The target is a cysteine proteinase inhibitor from flowering plants (Mesangiospermae), possibly one domain of a longer protein. Proteins of this family, the cystatins, block papain-like proteases. A structure prediction model generates every structure and binding outcome described here; nothing is measured.

Target: MATVGGISDVDEGKQNSLEIDSLARFAVDEHNKKQNTLLEFGKVLNAKQQVVSGTVYYITLEVTDGGKKKVYEAKIWEKPWLNFKELQEFKLIDDAPSGSSA

The site combines an N-terminal loop (T3 to G6, with S8), a strand and turn running from Q49 to Y57, a loop from P80 to N83, and the helix residues Q15 and E19. Hydrophobic surface at V4, V51 and W81 lies beside exposed backbone and the acidic E19.

The binder is a 76-residue minibinder, and its starting sequence is the first reference.

Starting binder: QSSSRRRELINLLQDVLNNRREFYDKWNRARRRRAGGEEDDEEEEDEVEFTEETAEKFAKKFEEQIEELVKEIKKA

The predicted pose of the binder on its target:
């Protein structure tokens, strides 16, 4: 059983929005590097956090992949006072092509 | 079982408290280094940029996590 605290929504304060955006961009960049892809970060759709040793963020984000919008969930472990962050998981949530047939 | 969950939460609380101590140690070291002029002595270890605002935000986050874990321990 993993040692974790409860999951809660990330506060949408001004500084939190900048931090979450930075983590989301980090996740897309790390994924691109690992998978040799060219996803373009679009925007954050939702973010949750969980107390661990540090903080784990679950960020739902939108990207553009070859002109097609996709939704991913990124799991990022961070200890910001150590300038440490690590992408632990990056998974596709929604790949329904609703507007890309042109 | 509640005693196992309580023990796990206490261990996590200890980790958060240790992380808070590590943060204050780094912050104090950064302030001392700036005052002391020690630029090449493990300088890049410290921080992305420990402004007063970011340090206060980190401290607030630690206190929120501690409070949350204490409440969960009391319920476990």
């Amino acid at each position: 059983m993993a040692t974790v605290g409860g999951i809660s929504d990330v506060d949408e304060g001004k500084q939190n929005s900048l931090e979450i955006d930075s983590l989301a961009r980090f996740a897309v960049d790390e994924h691109n590097k690992k998978q040799n892809t060219l996803l373009e970060f679009g925007k954050v759709l939702n973010a949750k956090q969980q107390v661990v040793s540090g903080t784990v963020y679950y960020i739902t984000l939108e990207v553009t992949d070859g002109g097609k919008k996709k939704v991913y969930e990124a799991k990022i472990w961070e200890k910001p006072w150590l300038n440490f962050k690590e992408l632990q998981e990056f998974k596709l949530i929604d790949d329904a092509p609703s507007g890309s047939s042109a | 079982q509640s005693s196992s969950r309580r023990r796990e939460l206490i261990n996590l609380l200890q980790d958060v408290l240790n992380n808070r101590r590590e943060f204050y140690d780094k912050w104090n070291r950064a302030r001392r280094r700036r005052a002391g002029g020690e630029e090449d002595d493990e300088e890049e270890e410290d921080e992305v940029e420990f402004t007063e605002e970011t340090a206060e935000k980190f401290a607030k986050k630690f206190e929120e996590q501690i409070e949350e874990l204490v409440k969960e321990i009391k319920k476990a």

In its modelled interface, helix 1 contacts the valines through L12 and W81 through N19, E22, F23 and K26. Helix 3 runs K57, F58, K61, F62, Q65, L69 and E72 along the rest of the site, while F50, in a loop, also meets W81.

The first variant is F58Y. Binder F58, on helix 3, lies against target P80 and W81. The short version for F58Y: likely worse binding. Y58 keeps P80 but loses W81, perhaps because the added hydroxyl makes the ring more polar at a greasy spot. The reference is unchanged.

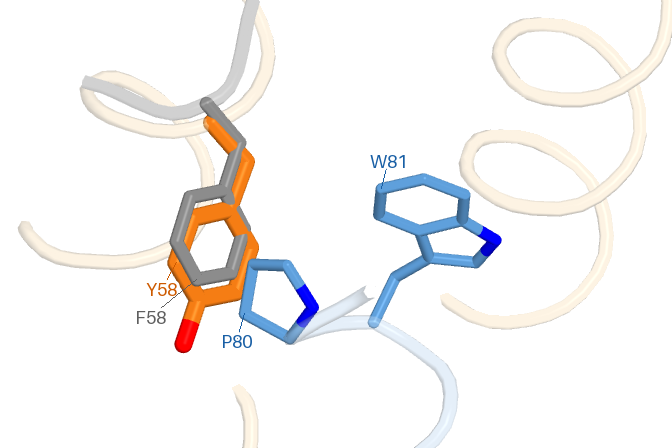
F58Y on the binder, with the old side chain in gray, the new one in orange and target residues P80 and W81 in blue. Only one of the repeated predictions is pictured each time, with dashes for its possible hydrogen bonds; a bond that most other predictions lack is treated as absent in the text.

Next comes D15E/F62M. On helix 1, D15 only grazes target S53; on helix 3, F62 rests on W81. Here D15E/F62M is examined. Binding to the target is predicted to be greatly diminished by it. The model gives no dependable placement for the variant, so no new contacts can be read. Losing an aromatic ring beside W81 may contribute, but the two substitutions are not separated. The reference stays.

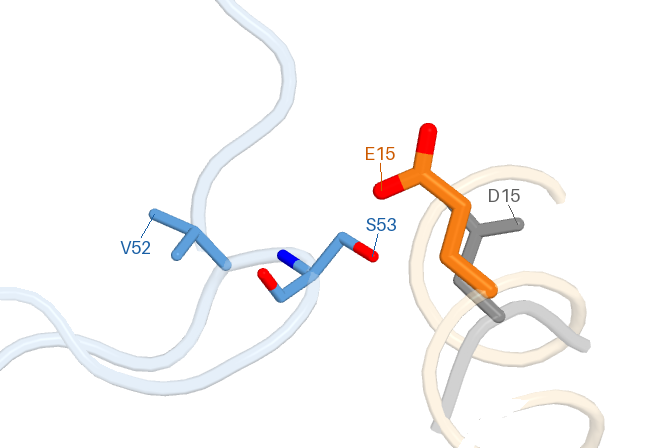
D15E, laid onto the earlier design's pose, near target residues V52 and S53.

L12H/L69F changes two leucines facing the valine patch: L12 on helix 1 touches V4, V51 and V52, and L69 on helix 3 touches V51. For binding to the target, L12H/L69F is strongly detrimental, by prediction. Again the modelled pose is too uncertain to interpret. Histidine is more polar than leucine and phenylalanine is bulkier, so either could disturb the patch. The reference is kept.

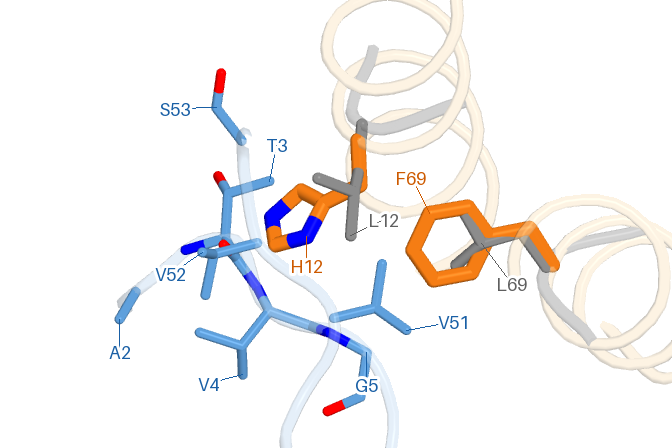
L12H and L69F, laid onto the earlier design's pose, around target residues V4, V51 and V52.

K57Q removes a positive charge from helix 3, where K57 forms a salt bridge with target E19. Summary line: K57Q and predicted binding to the target. Direction: steeply downward. Q57 has no reliable position in the model. Glutamine is neutral and cannot form that salt bridge, which is a likely reason for the loss. The variant is dropped.

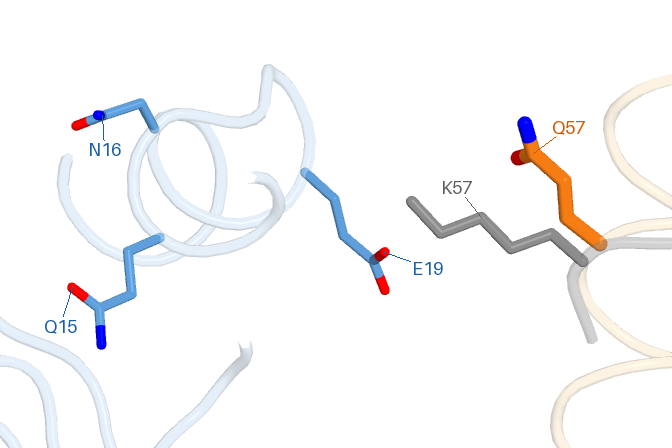
K57Q beside target residues Q15, N16 and E19.

In R5F/K61D, R5 on helix 1 has only a slight contact with V4, while K61 on helix 3 hydrogen-bonds to Q49 and Y57. R5F/K61D leaves the predicted hold of the binder on the target, versus the reference, much looser. No trustworthy contacts emerge for F5 or D61. The second substitution reverses a charge at a position that was hydrogen-bonded, a plausible source of trouble, though R5F may share the blame. The reference stands.

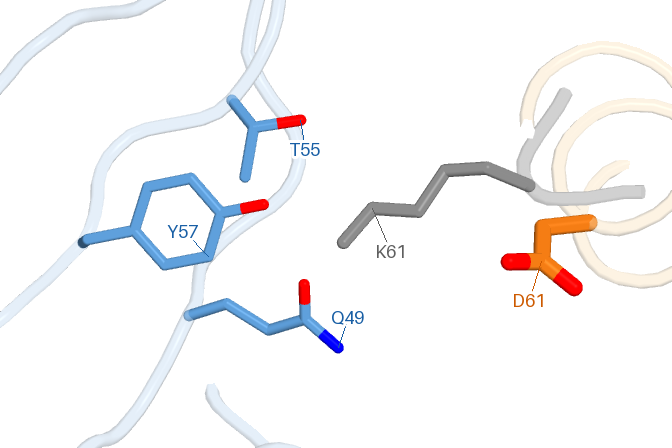
K61D, laid onto the earlier design's pose, near target residues Q49, T55 and Y57.

E68Q is a single substitution on helix 3, at a residue with no steady contact to the target. Annotation for E68Q: affinity-enhancing, with a large predicted gain. The Q68 side chain now hydrogen-bonds to the backbone of G6, and Q65 gains a hydrogen bond to the backbone of G54. Glutamine loses the negative charge yet stays polar, which probably suits this stretch of exposed backbone. This variant becomes the new reference.

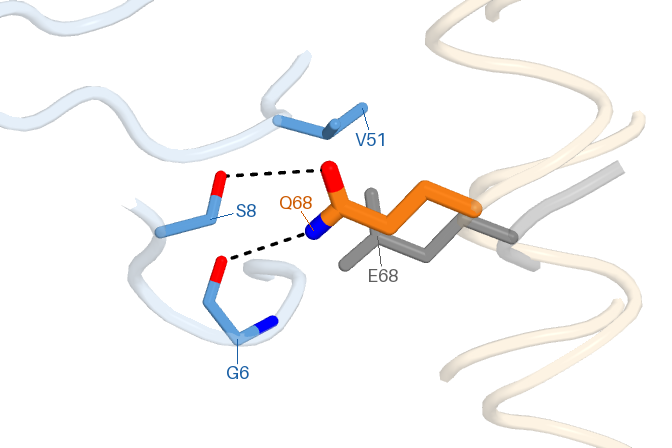
E68Q near target residues G6, S8 and V51.

A59L enlarges a small helix 3 residue that makes no steady contact with the target. The short version for A59L: likely worse binding. L59 gains no contact of its own, while Q65 loses its hydrogen bond to the G54 backbone and E72 its contact with G5. The extra bulk may shift neighbouring residues slightly. The E68Q design remains the reference.

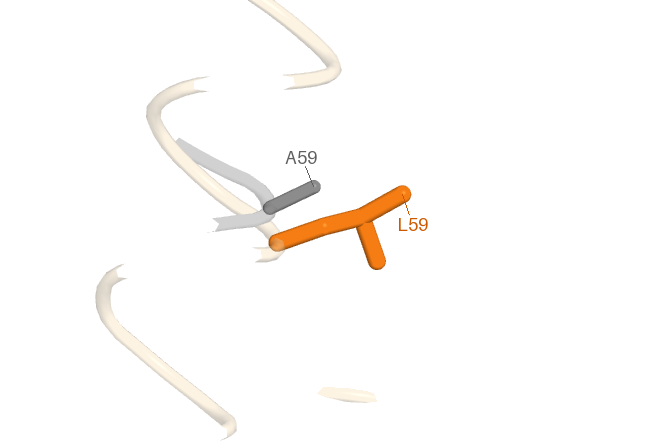
A59L on helix 3, with no target residue close enough to be drawn.

V16M/E22L alters two helix 1 positions. V16 brushes V51 and V52; E22 hydrogen-bonds to W81 and also lies against W81 and L82. Here V16M/E22L is examined. Binding to the target is expected to be severely diminished by it. The variant's pose is unresolved. Leucine cannot replace the hydrogen bond of E22, but V16M is not tested apart from it. The reference carries on.

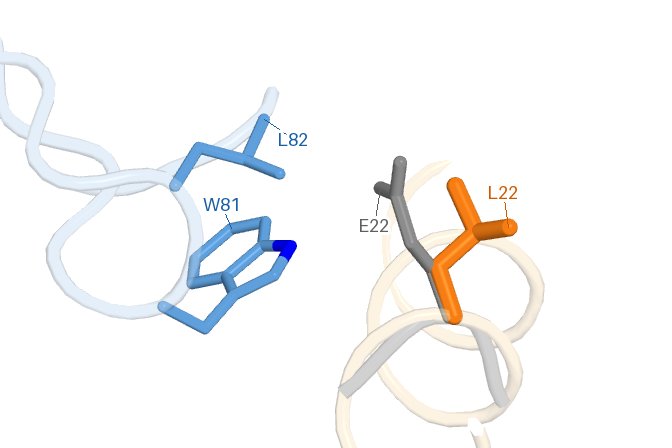
E22L, laid onto the earlier design's pose, beside target residues W81 and L82.

F23I/E72D pairs helix 1 with helix 3. F23 covers part of W81; E72 touches G5 and hydrogen-bonds to the G6 backbone. For binding to the target, F23I/E72D is predicted to be highly detrimental. The model finds no settled arrangement. Isoleucine lacks the aromatic ring and aspartate is shorter than glutamate, so both contacts could suffer; the pair does not say which matters more. The reference does not move.

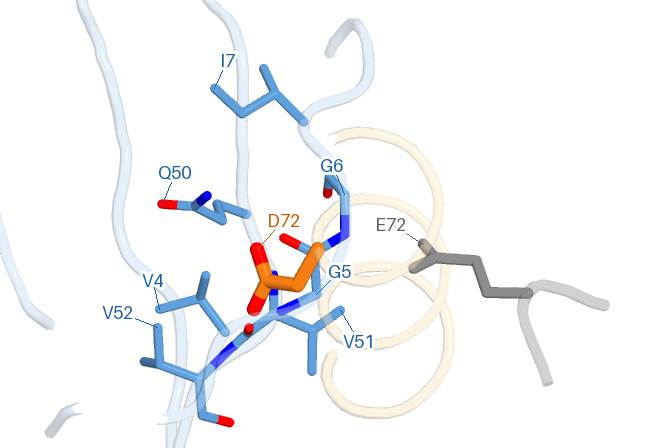
E72D, laid onto the earlier design's pose, near target residues V4, G5 and G6.

N19D/E49L follows. On helix 1, N19 hydrogen-bonds to S53 and contacts W81; on helix 2, E49 has no steady contact. Summary line: N19D/E49L and predicted binding to the target. Direction: upward, by a clear step. D19 keeps both contacts of N19, while L49 newly meets W81 and N83. A hydrophobic side chain beside W81 is a reasonable explanation, but the substitutions arrive together and neither can claim the gain. Both are carried forward in the new reference.

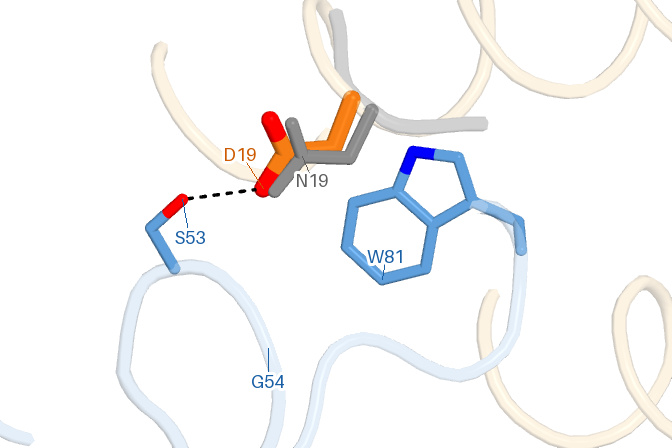
N19D near target residues S53, G54 and W81.

L12W/F50W puts tryptophan at two hydrophobic positions. L12 contacts T3, V4, V51 and V52, and F50 lies against W81. L12W/F50W leaves the predicted hold of the binder on the target, versus the reference, far looser. Neither tryptophan can be placed with confidence. Both stay hydrophobic, so size is the likelier problem, at one position or both. The reference holds.

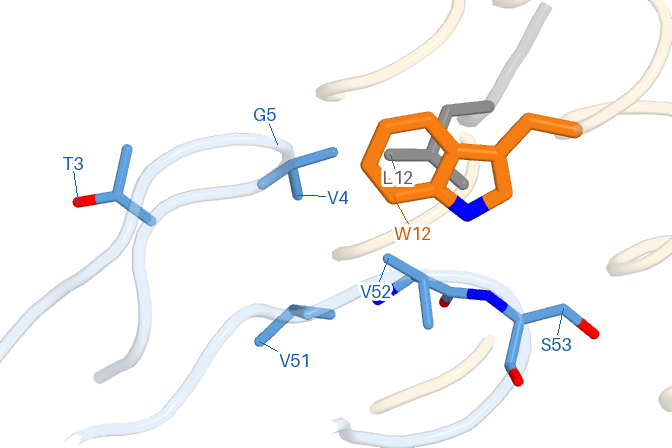
L12W around target residues T3, V4, V51 and V52.

F58R returns to the helix 3 phenylalanine that meets P80 and W81. Annotation for F58R: affinity-reducing, with a large predicted loss. R58 still touches P80 but not W81; E22 loses L82, and Q65 loses its hydrogen bond to the G54 backbone. As with F58Y, contact with W81 disappears, and here a charged chain replaces the ring altogether. The variant is set aside.

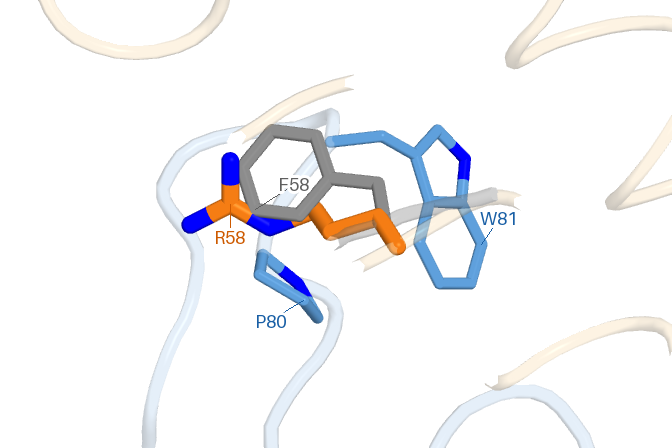
F58R beside target residues P80 and W81.

R5D/Q65F comes next. In the current reference the R5 side chain hydrogen-bonds to the V4 backbone, and Q65 touches V51 while hydrogen-bonding to T55 and the G54 backbone. The short version for R5D/Q65F: likely much worse binding. The predicted pose is not firm enough to show new contacts. Phenylalanine cannot make the side-chain hydrogen bonds of Q65, while R5D reverses a charge, so the cause remains shared. The reference is retained.

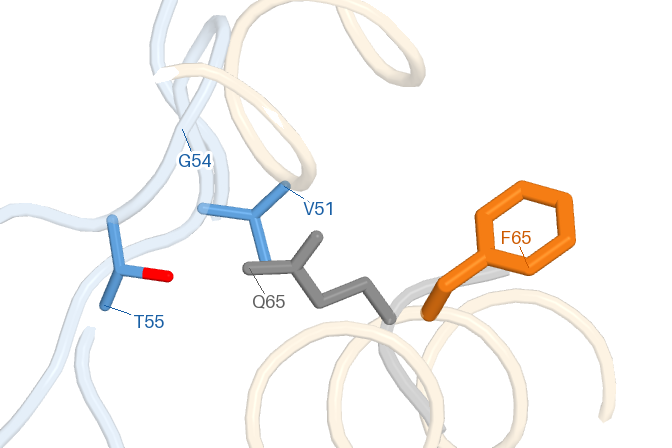
Q65F, laid onto the earlier design's pose, near target residues V51, G54 and T55.

D19N/L69I restores asparagine at position 19, where D19 hydrogen-bonds to S53 and contacts W81, and reshapes L69, which rests on V51. Here D19N/L69I is examined. Binding to the target is predicted to be essentially unaffected by it. N19 and I69 keep the same contacts as their predecessors, consistent with two conservative changes, although small opposing effects could cancel. The reference stays as it is.

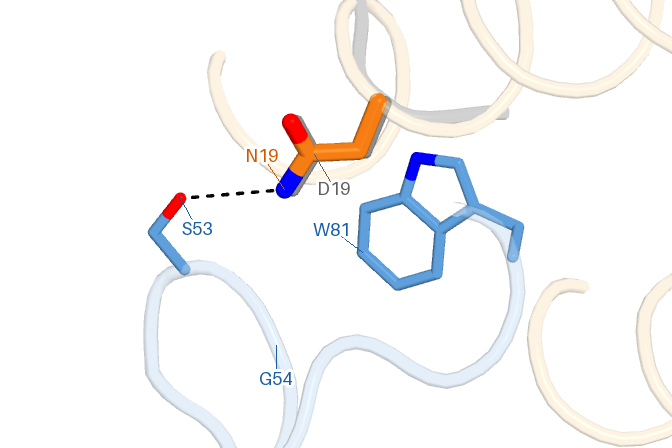
D19N near target residues S53, G54 and W81.

Q68Y/E72S changes two helix 3 residues that both hydrogen-bond to the G6 backbone; E72 also touches G5. For binding to the target, Q68Y/E72S is neutral, as far as the model can tell. S72 has no steady contact, but Y68 reaches V51, and E8 and L9 now meet V4, while L12 loses T3. New hydrophobic contact may offset the lost hydrogen bonds. With no predicted gain, the variant is not adopted.

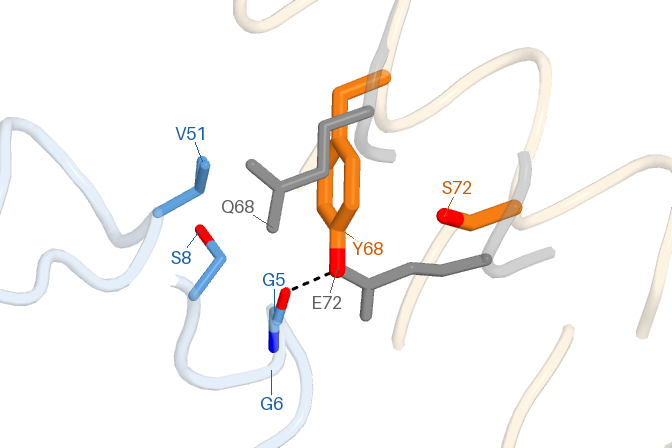
Q68Y and E72S near target residues G5, G6, S8 and V51.

Q68N shortens the side chain that hydrogen-bonds to the G6 backbone. Summary line: Q68N and predicted binding to the target. Direction: sharply downward. N68 has no steady contact. L12 loses T3 and Q65 loses the G54 backbone, although D19 gains a hydrogen bond to that same backbone. Asparagine carries the same amide on a shorter chain, so reach probably matters here. Q68 is kept.

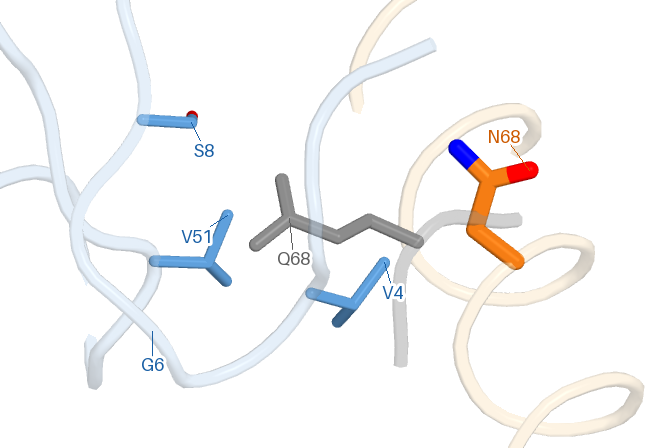
Q68N near target residues V4, G6, S8 and V51.

In L9S/Q65A, L9 on helix 1 lightly meets V4 and G5, while Q65 touches V51 and hydrogen-bonds to T55 and the G54 backbone. L9S/Q65A leaves the predicted hold of the binder on the target, versus the reference, very much looser. S9 still skims V4 and A65 still touches V51, but both Q65 hydrogen bonds vanish. So do the K57 salt bridge with E19, the K61 hydrogen bond to Q49 and L12's contact with T3. Alanine has no polar group to replace the amide, though L9S may contribute. The reference remains.

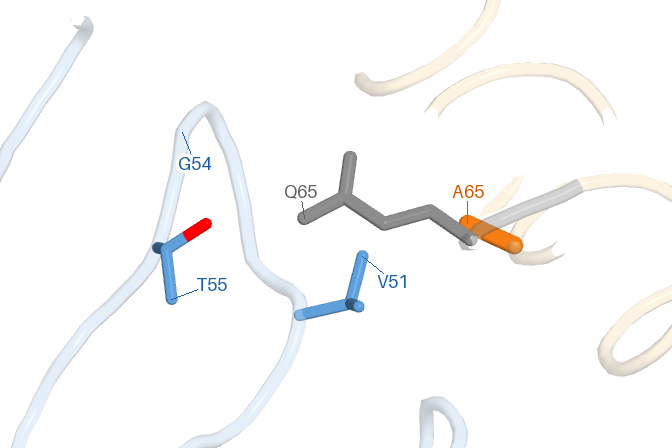
Q65A near target residues V51, G54 and T55.

K61I tests position 61 alone; in the reference, K61 hydrogen-bonds to Q49. Annotation for K61I: affinity-reducing, again with a large predicted loss. I61 makes no steady contact. Its side chain is purely hydrocarbon and cannot hydrogen-bond to Q49, the most likely reason. The lysine stays.

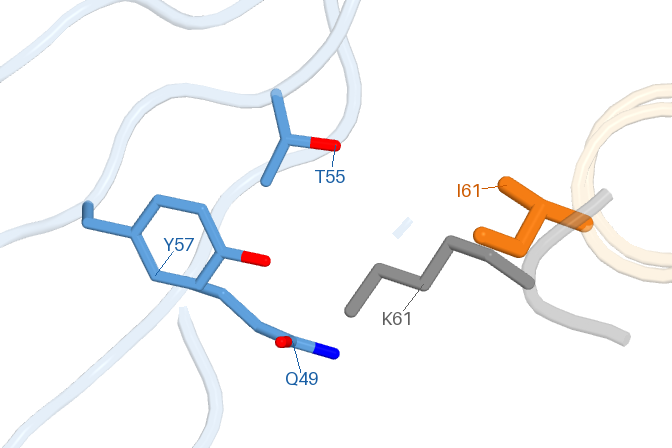
K61I near target residues Q49, T55 and Y57.

R5Y/F58R replaces R5, which hydrogen-bonds to the V4 backbone, and F58, which meets P80 and W81. The short version for R5Y/F58R: likely far worse binding. Y5 only skims T3 and G6, and R58 keeps P80 without W81. E8 gains V4, but L12 loses T3, L49 loses W81 and Q65 loses the G54 backbone. F58R alone already predicts a large loss, so it probably accounts for much of this one; the share due to R5Y is unknown. The variant is not carried forward.

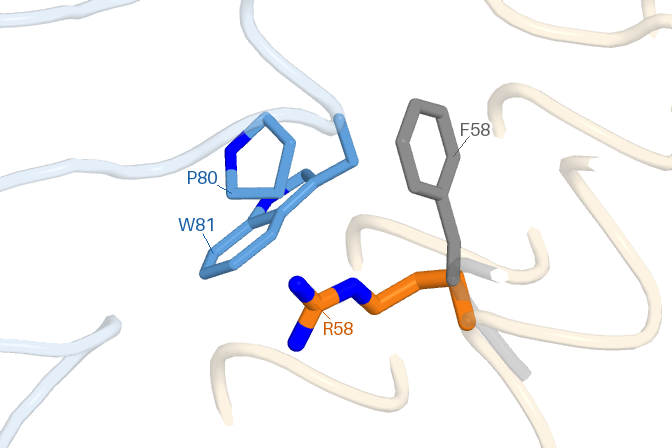
F58R, from the variant R5Y/F58R, beside target residues P80 and W81.

The overall best is therefore the reference carrying E68Q, N19D and E49L, predicted to bind far better than the starting design.

Final binder: QSSSRRRELINLLQDVLNDRREFYDKWNRARRRRAGGEEDDEEEEDEVLFTEETAEKFAKKFEEQIEQLVKEIKKA

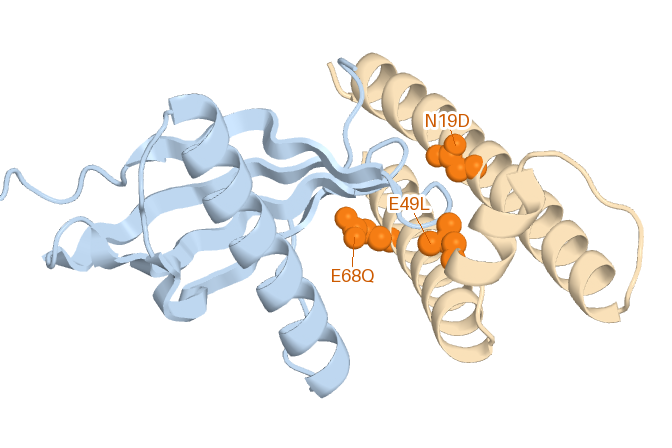
The whole final complex, with the target in pale blue, the binder in pale orange and the side chains that differ from the start as orange spheres.

Taken together, the predictions favor an aromatic cluster around target W81. Binder F58 is the best-supported member: tyrosine and arginine each weaken predicted binding on their own. F23, F50 and F62 also contact W81, but their replacements are tried only in pairs, so keeping phenylalanine there is sensible rather than proven. Leucine at position 49 adds hydrophobic contact and arrives with a gain shared with N19D. At position 19, aspartate and asparagine make the same contacts.

At the valine patch, the predictions favor mid-sized hydrophobic side chains at L12 and L69. Isoleucine at 69 appears tolerated, while histidine or tryptophan at 12 and phenylalanine at 69 occur only in losing pairs.

The polar positions look more exacting. K57 should keep the positive charge that faces E19, and K61 a side chain able to hydrogen-bond to Q49. Q65 appears to need its amide near T55 and G54, though both of its replacements come with a second change. At 68, glutamine is favored over glutamate and the shorter asparagine; tyrosine holds level only alongside E72S. E22 and R5 are best left alone on present evidence, which comes only from pairs.

What to avoid, on these predictions, is polarity or charge in place of F58, loss of the lysines at 57 and 61, and added bulk at A59, even though that residue never touches the target.